Point mutations in a minibinder directed at an Rrf2 family transcriptional regulator

The target was an Rrf2 family transcriptional regulator, or possibly one domain of it, with the sequence: MQITARVDYAVRALAELASTDGRAASRAELAENQDIPAKFLETILADLKRAGVVRSQRGAHGGYTLAARPEDVSIADVIRAVEGPLTSVRGSAPEDMEYAGSAAQLRDVWVAVRAGIRQVLESTTLQHLIDGRLPDGVQRLLEDSEAWRRR

Its site combined helical surfaces with neighbouring loops and was approached by a 79-residue minibinder with the starting sequence: MTREKEIKAMLALGQEEAAIYKAFIKQIKETGKVDKEKAEVSLFHAEDILKLLKDLNAEELKEVEKEMAEIIKELEKYA

In silico complex, binder last:
């Protein structure tokens, strides 16, 4: 799985919104604070609005707010909103793949990879990001020095 | 964001998005399976990106604009 610029910008914009305690923030404010191309952020906010992650309001003091509490919005929710379901390996759901012979266990490896990724992304919320305190399971991964090595 | 910085960011973004859509189209051609919802979202995003690239009206973006227009034609077959 690759973290795209669209996902990266979406999470950064939503972290800004999570910090406002319900105050609407304009696209321009979000774009400036996170150094995101403003016109591209408009497309991201449209995706997030369509998915029900943000709401918009009009007027001189308009802008965007989160549609849910920051603790109720996971990183996985954001990815689904802008890219769709986290379901595939090589364009197929891993549970539907068939392997033979010495590769017979490979399907289970791909299912486990997806499960591990989902565990991190589903457990980490916008609230965790703005508090600077990640879930215990995620924190334990970061405490392993091998996580920081390039291989 | 300055215009030069925005052009660089949109070039990198356009190239990344084009690669994503090409990989999706390749997967469809190899498997014969079409995720229609993903095709529809991909087409919608590609059209938005092309509009943003054209609105900047920069020479640096013309090649990726052409590439995106071709991708849109391909995606329309599956959406």
């Amino acid at each position: 799985m690759q973290i795209t610029a669209r996902v990266d910008y979406a999470v950064r914009a939503l972290a800004e919104l999570a910090s406002t305690d319900g105050r609407a923030a304009s696209r321009a404010e979000l774009a400036e604070n996170q150094d995101i191309p403003a016109k591209f952020l408009e497309t991201i906010l449209a995706d997030l609005k369509r998915a029900g992650v943000v709401r918009s309001q009009r007027g001189a003091h308009g802008g965007y707010t989160l549609a849910a509490r920051p603790e109720d919005v996971s990183i996985a929710d954001v990815i689904r909103a802008v890219e769709g379901p986290l379901t595939s390996v090589r364009g197929s759901a891993p549970e539907d793949m068939e392997y033979a012979g010495s590769a017979a266990q490979l399907r289970d490896v791909w299912v486990a990879v997806r499960a591990g990724i989902r565990q991190v992304l589903e457990s980490t919320t916008l609230q965790h990001l703005i508090d600077g305190r990640l879930p215990d399971g995620v924190q334990r991964l970061l405490e392993d020095s091998e996580a920081w090595r390039r291989r | 964001m300055t215009r030069e910085k925005e052009i660089k960011a949109m070039l990198a973004l356009g190239q990344e998005e084009a690669a994503i859509y090409k990989a999706f189209i390749k997967q469809i051609k190899e498997t014969g399976k079409v995720d229609k919802e993903k095709a529809e979202v991909s087409l919608f995003h590609a059209e938005d990106i092309l509009k943003l690239l054209k609105d900047l009206n920069a020479e640096e973006l013309k090649e990726v604009e052409k590439e995106m227009a071709e991708i849109i034609k391909e995606l329309e077959k599956y959406a």

The site included target residues T4, A5 and R6 near the N terminus, a loop from D35 to P37, and a helix bearing K39, F40, T43 and D47. All structures and outcomes described here were computed, and none was confirmed by experiment. Each candidate was made from, and compared with, the working design, meaning the best sequence up to that point.

The first candidate changed L to W at position 13, where the leucine of the binder's first helix rested against target F40. Predicted binding was greatly reduced, and the mutation was discarded. The binder could no longer be placed reliably, suggesting that the indole was too large for the space.

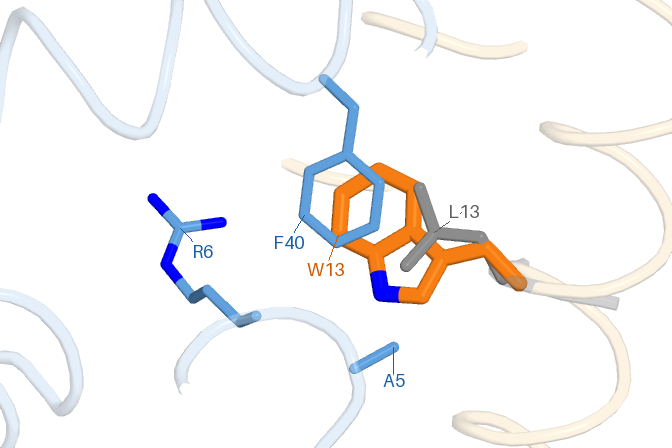
L to W at position 13, with the old side chain in gray, the new one in orange and target A5, R6 and F40 in blue. Throughout, dashed lines are the polar contacts of just the one model drawn; the text counts only contacts that most of the models share.

Candidate 2 combined L to Y at position 13, beside target F40, with E to D at position 40, a binder site without steady target contact. With both in the sequence, predicted affinity was far lower. No dependable complex emerged, and the two effects could not be separated.

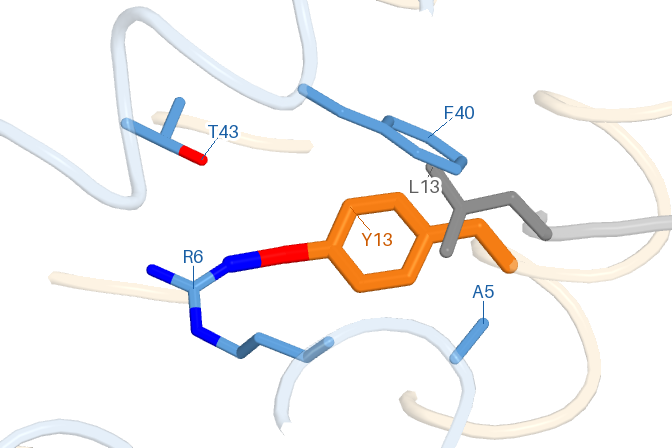
L to Y at position 13, with target A5, R6, F40 and T43.

Candidate 3 changed L to E at position 52, where the leucine of the second helix lay against target K39 and F40. The complex was predicted to form far less readily. Its geometry was uncertain, but any attraction to the lysine probably failed to repay the cost of putting a charge beside the aromatic ring.

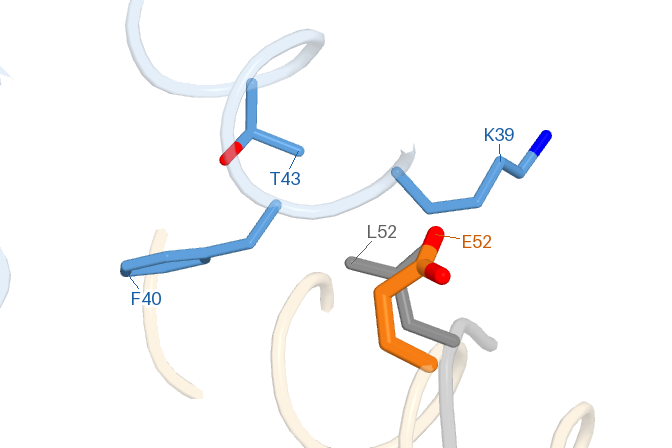
L to E at position 52, with target K39, F40 and T43.

Candidate 4 changed H to S at position 45, whose histidine leaned on target R6 and hydrogen bonded to D47. Modelled binding fell sharply. No reliable placement remained, and serine was probably too short to serve both partners.

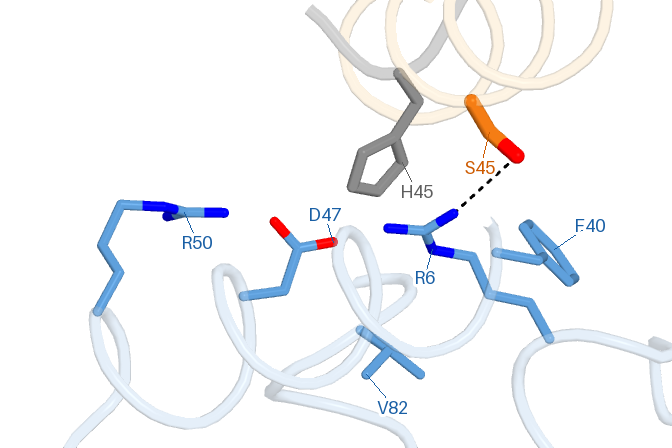
H to S at position 45, with target R6, F40, D47, R50 and V82.

Candidate 5 carried L to Y at position 13 alone, replacing the leucine next to target F40. Expected affinity was far lower, and the binding mode was unresolved. Tyrosine was thus sufficient for a loss like that of candidate 2, plausibly through crowding.

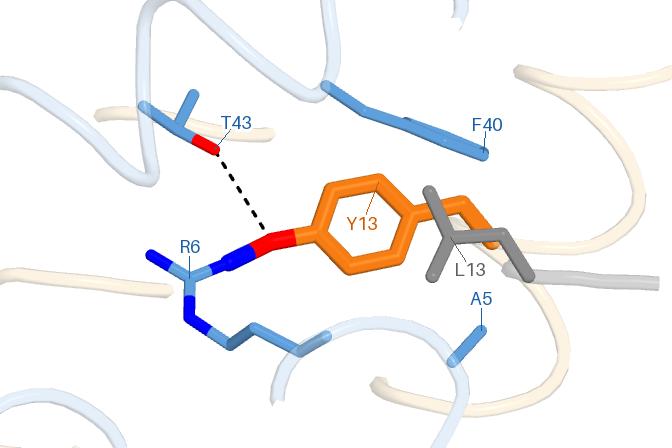
L to Y at position 13, near target A5, R6, F40 and T43.

Candidate 6 changed E to I at positions 16 and 17. Binder E16 had touched target T4 and A5 and hydrogen bonded to the A5 backbone, while E17 had formed a salt bridge with target R6. Association was predicted to be much less favorable, with no trustworthy arrangement. Isoleucine could supply neither polar interaction, although which loss mattered more was unknown.

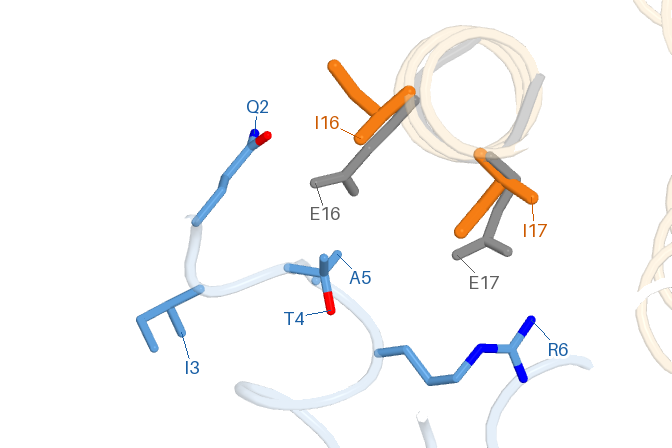
E to I at positions 16 and 17, overlaid on the earlier design's pose, with target Q2 through R6.

Candidate 7 paired E to P at position 6, which grazed target K39, with L to F at position 13, which met target F40. Computed binding was much weaker, and no clear complex was obtained. Proline may have disturbed the first helix, the larger ring may have crowded the interface, or both.

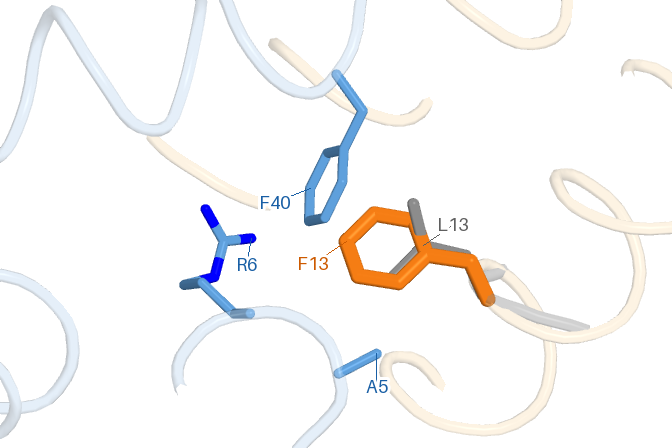
L to F at position 13, overlaid on the earlier design's pose, with target A5, R6 and F40.

Candidate 8 joined L to Y at position 13 with L to A at position 52. Both leucines had touched target F40, and the latter also K39. Predicted affinity was far lower, with placement again uncertain. Trimming one neighbour of F40 apparently did not compensate for enlarging the other.

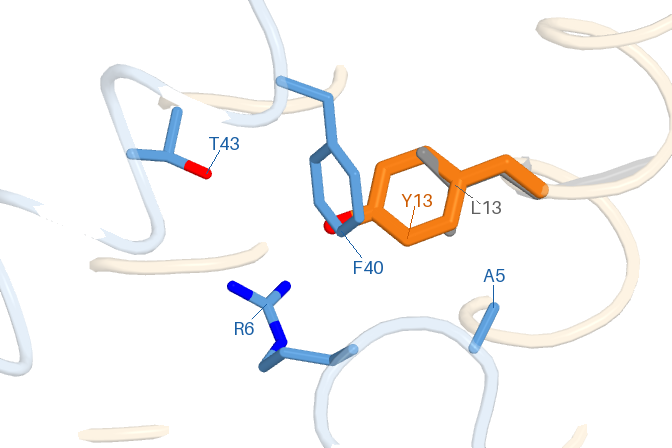
L to Y at position 13, overlaid on the earlier design's pose, with target A5, R6, F40 and T43.

Candidate 9 combined K to R at position 5, a salt bridge partner of target D35, with H to S at position 45, which engaged target R6 and D47. The complex was expected to form far less readily and had no settled geometry. The serine had already caused a large loss alone, so the arginine could not be judged.

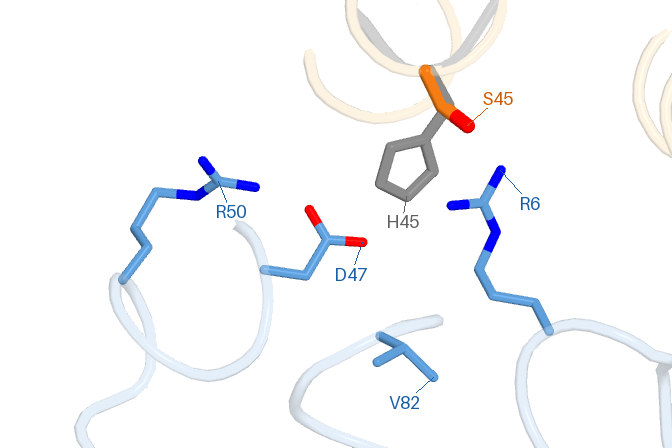
H to S at position 45, overlaid on the earlier design's pose, with target R6, D47, R50 and V82.

Candidate 10 changed M to L at position 1, where methionine lay on target D35 and P37. Predicted binding was reduced. New contacts could not be assigned, but the flexible, unbranched methionine may have followed this loop more closely.

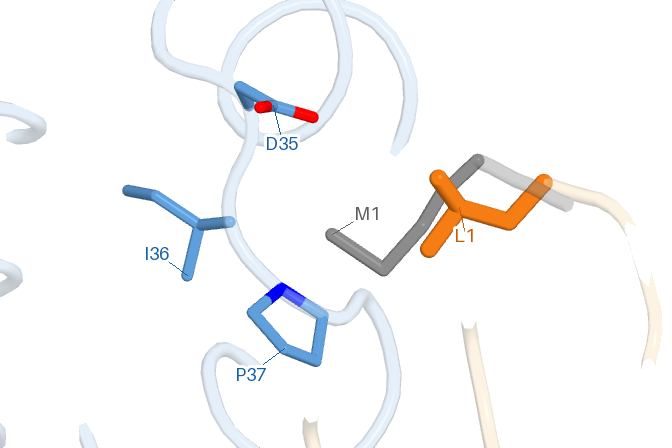
M to L at position 1, with target D35, I36 and P37.

Candidate 11 made M to R at position 1, against the same loop, and F to I at position 44, which brushed target D47 and R50. Modelled affinity was lower, and the starting sequence remained the working design. No reliable structure resulted; losing methionine was a plausible cause, but was not isolated.

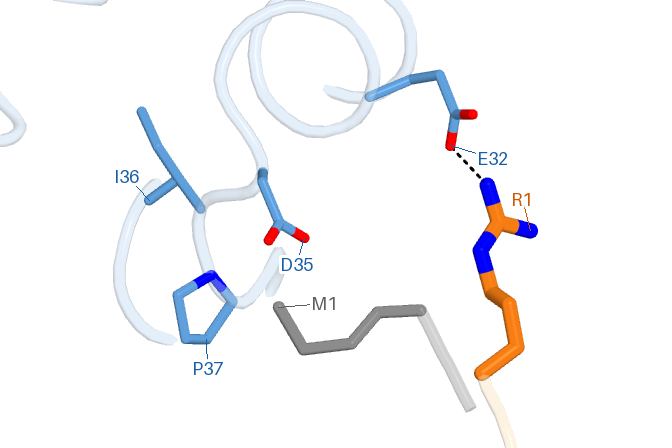
M to R at position 1, with target E32, D35, I36 and P37.

Candidate 12 combined K to R at position 38, which had no steady target contact, with L to I at position 52, which touched target K39 and F40. The complex was predicted to form far more readily, and both mutations entered the working design. Binder R38 only grazed target T87, while I52 rested on K39. These contacts did not explain so large a gain, and neither mutation could be credited alone.

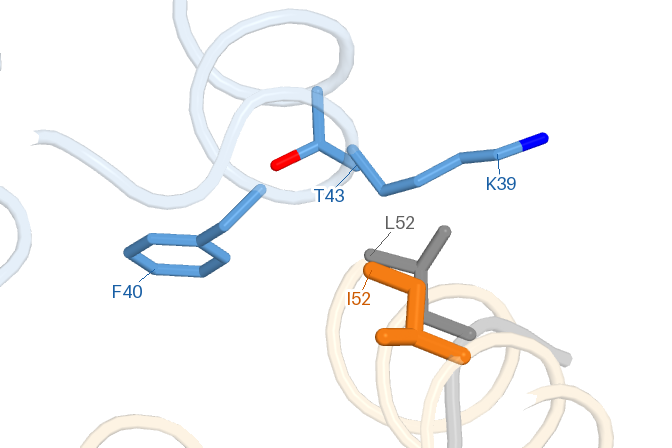
L to I at position 52, with target K39, F40 and T43.

Candidate 13 changed L to V at position 13, where leucine now touched target Y9 and F40. Predicted binding improved, and valine was carried forward. V13 kept the F40 contact, while binder A9 gained contact with target P37 and binder M10 with F40. A smaller side chain probably let the helix settle closer, consistent with the losses seen with aromatic residues here.

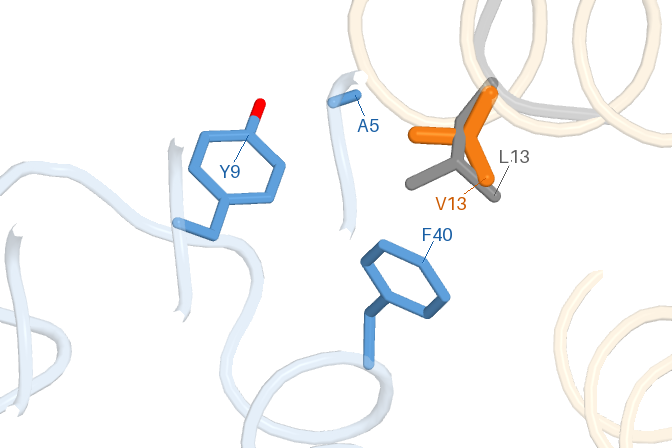
L to V at position 13, with target A5, Y9 and F40.

Candidate 14 made E to R at position 16, which touched target T4 and bonded to the A5 backbone, and E to Q at position 30, which lacked steady contact. Expected affinity was lower. R16 bonded to the backbone of target I3 and touched A5, while Q30 stayed unengaged. Binder V13 and I20 gained contacts with target A5 and Q2, respectively, and E17 traded its salt bridge to R6 for a bond to the A5 backbone. The new contacts may not have made up for that lost charge pair.

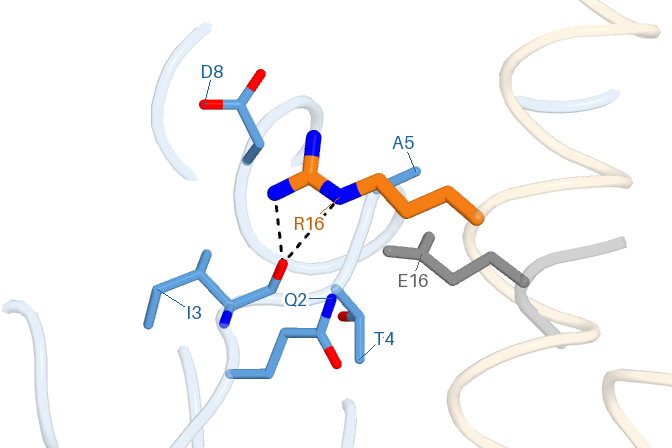
E to R at position 16, with target Q2, I3, T4, A5 and D8.

Candidate 15 paired I to L at position 20, which skimmed target T4, with I to E at position 52, then lying on target K39 and F40. The complex was computed to form far less readily. L20 lightly touched Q2 and T4. E52 kept both neighbours and bonded to the F40 backbone, but binder D48 lost contact with target T43. As in candidate 3, a carboxylate seemed poorly suited to this nonpolar patch, although position 20 may have contributed.

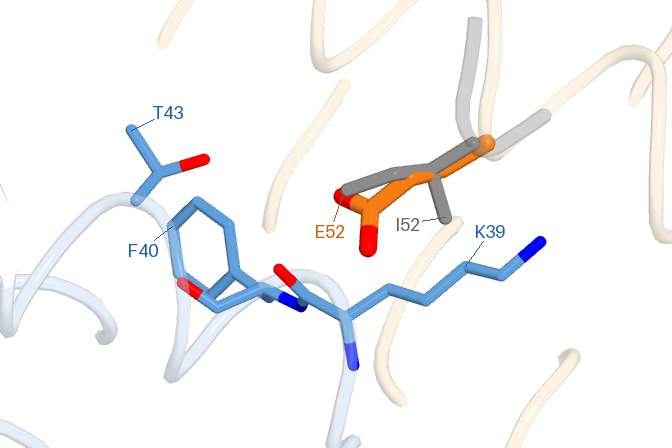
I to E at position 52, with target K39, F40 and T43.

Candidate 16 combined I to Q at position 49, which rested on target F40, with D to S at position 55, which formed a salt bridge with target K39. Predicted binding was about unchanged, and neither mutation was kept. Q49 only brushed R6 and F40, and S55 hydrogen bonded to K39. Binder E17 gained contact with F40, while A9 lost P37. Either both positions were tolerant or the effects offset each other.

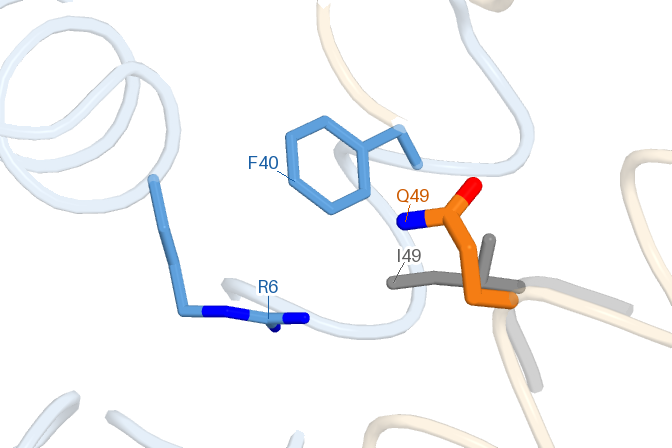
I to Q at position 49, with target R6 and F40.

Candidate 17 changed I to T at position 52, against target K39 and F40. Modelled affinity was far lower. T52 scarcely reached K39 and no longer met F40, and binder K51 came close to the like charge of K39. Threonine shares isoleucine's branching, so the loss suggested a need for nonpolar bulk.

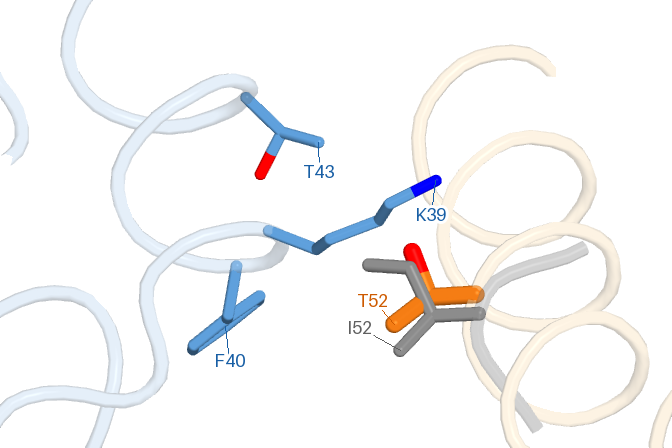
I to T at position 52, with target K39, F40 and T43.

Candidate 18 made E to D at position 17, the salt bridge partner of target R6, and H to Y at position 45, which touched target R6 and D47 and hydrogen bonded to the latter. The complex was predicted to form far less readily. Both new residues kept these interactions, so the contacts did not explain the loss.

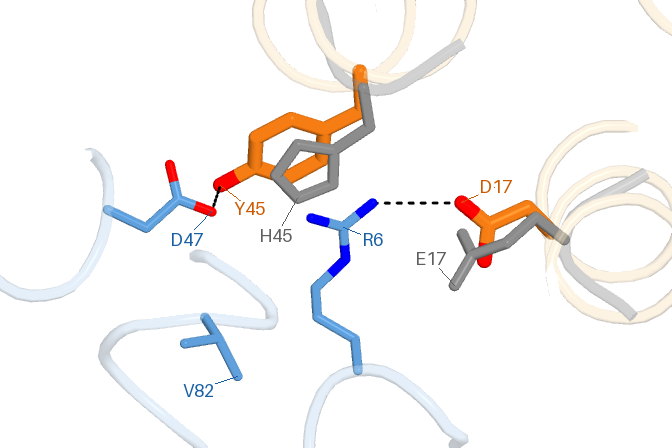
H to Y at position 45 and E to D at position 17, with target R6, D47 and V82.

Candidate 19 changed E to W at position 17, replacing the glutamate paired with target R6. Computed binding was greatly reduced. W17 lay against target T4, R6 and E83, but the salt bridge was gone and binder I49 lost contact with target F40. Added surface apparently could not replace a well-placed charge.

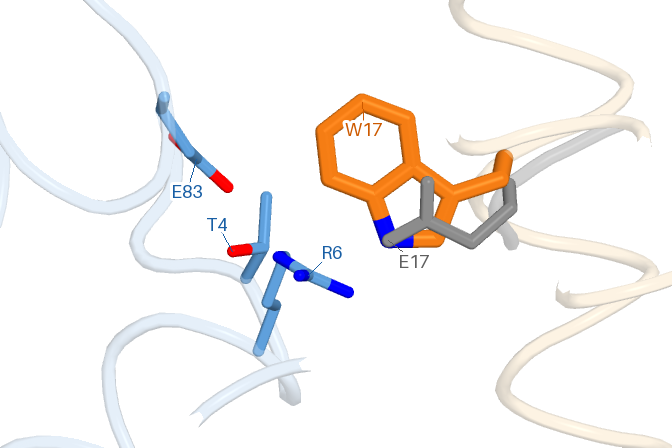
E to W at position 17, with target T4, R6 and E83.

The best design overall was candidate 13, predicted to bind far better than the start. It carried L to V at position 13, K to R at position 38 and L to I at position 52, giving the sequence: MTREKEIKAMLAVGQEEAAIYKAFIKQIKETGKVDKERAEVSLFHAEDILKILKDLNAEELKEVEKEMAEIIKELEKYA

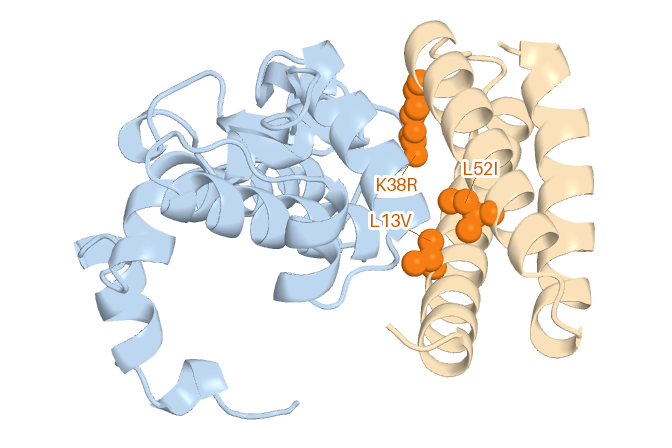
The final complex, with the target in pale blue, the binder in pale orange and the side chains that differ from the start as orange spheres.

The predictions favored compact aliphatic side chains around target F40: valine at binder position 13 and isoleucine at 52, supported by M10 and I49. The isoleucine's advantage over leucine was seen only together with R38. Around this core they favored glutamate at 16 for the target A5 backbone, glutamate at 17 for R6, histidine at 45 for R6 and D47, and methionine at 1 along the D35 to P37 loop, where binder K5 supplied a salt bridge. Positions 49 and 55 tolerated a joint change to neutral polar residues. The predictions argued against aromatic residues at 13, charged or small polar residues at 52, serine at 45, and replacing M1 or either glutamate, even where the replacement made new contacts.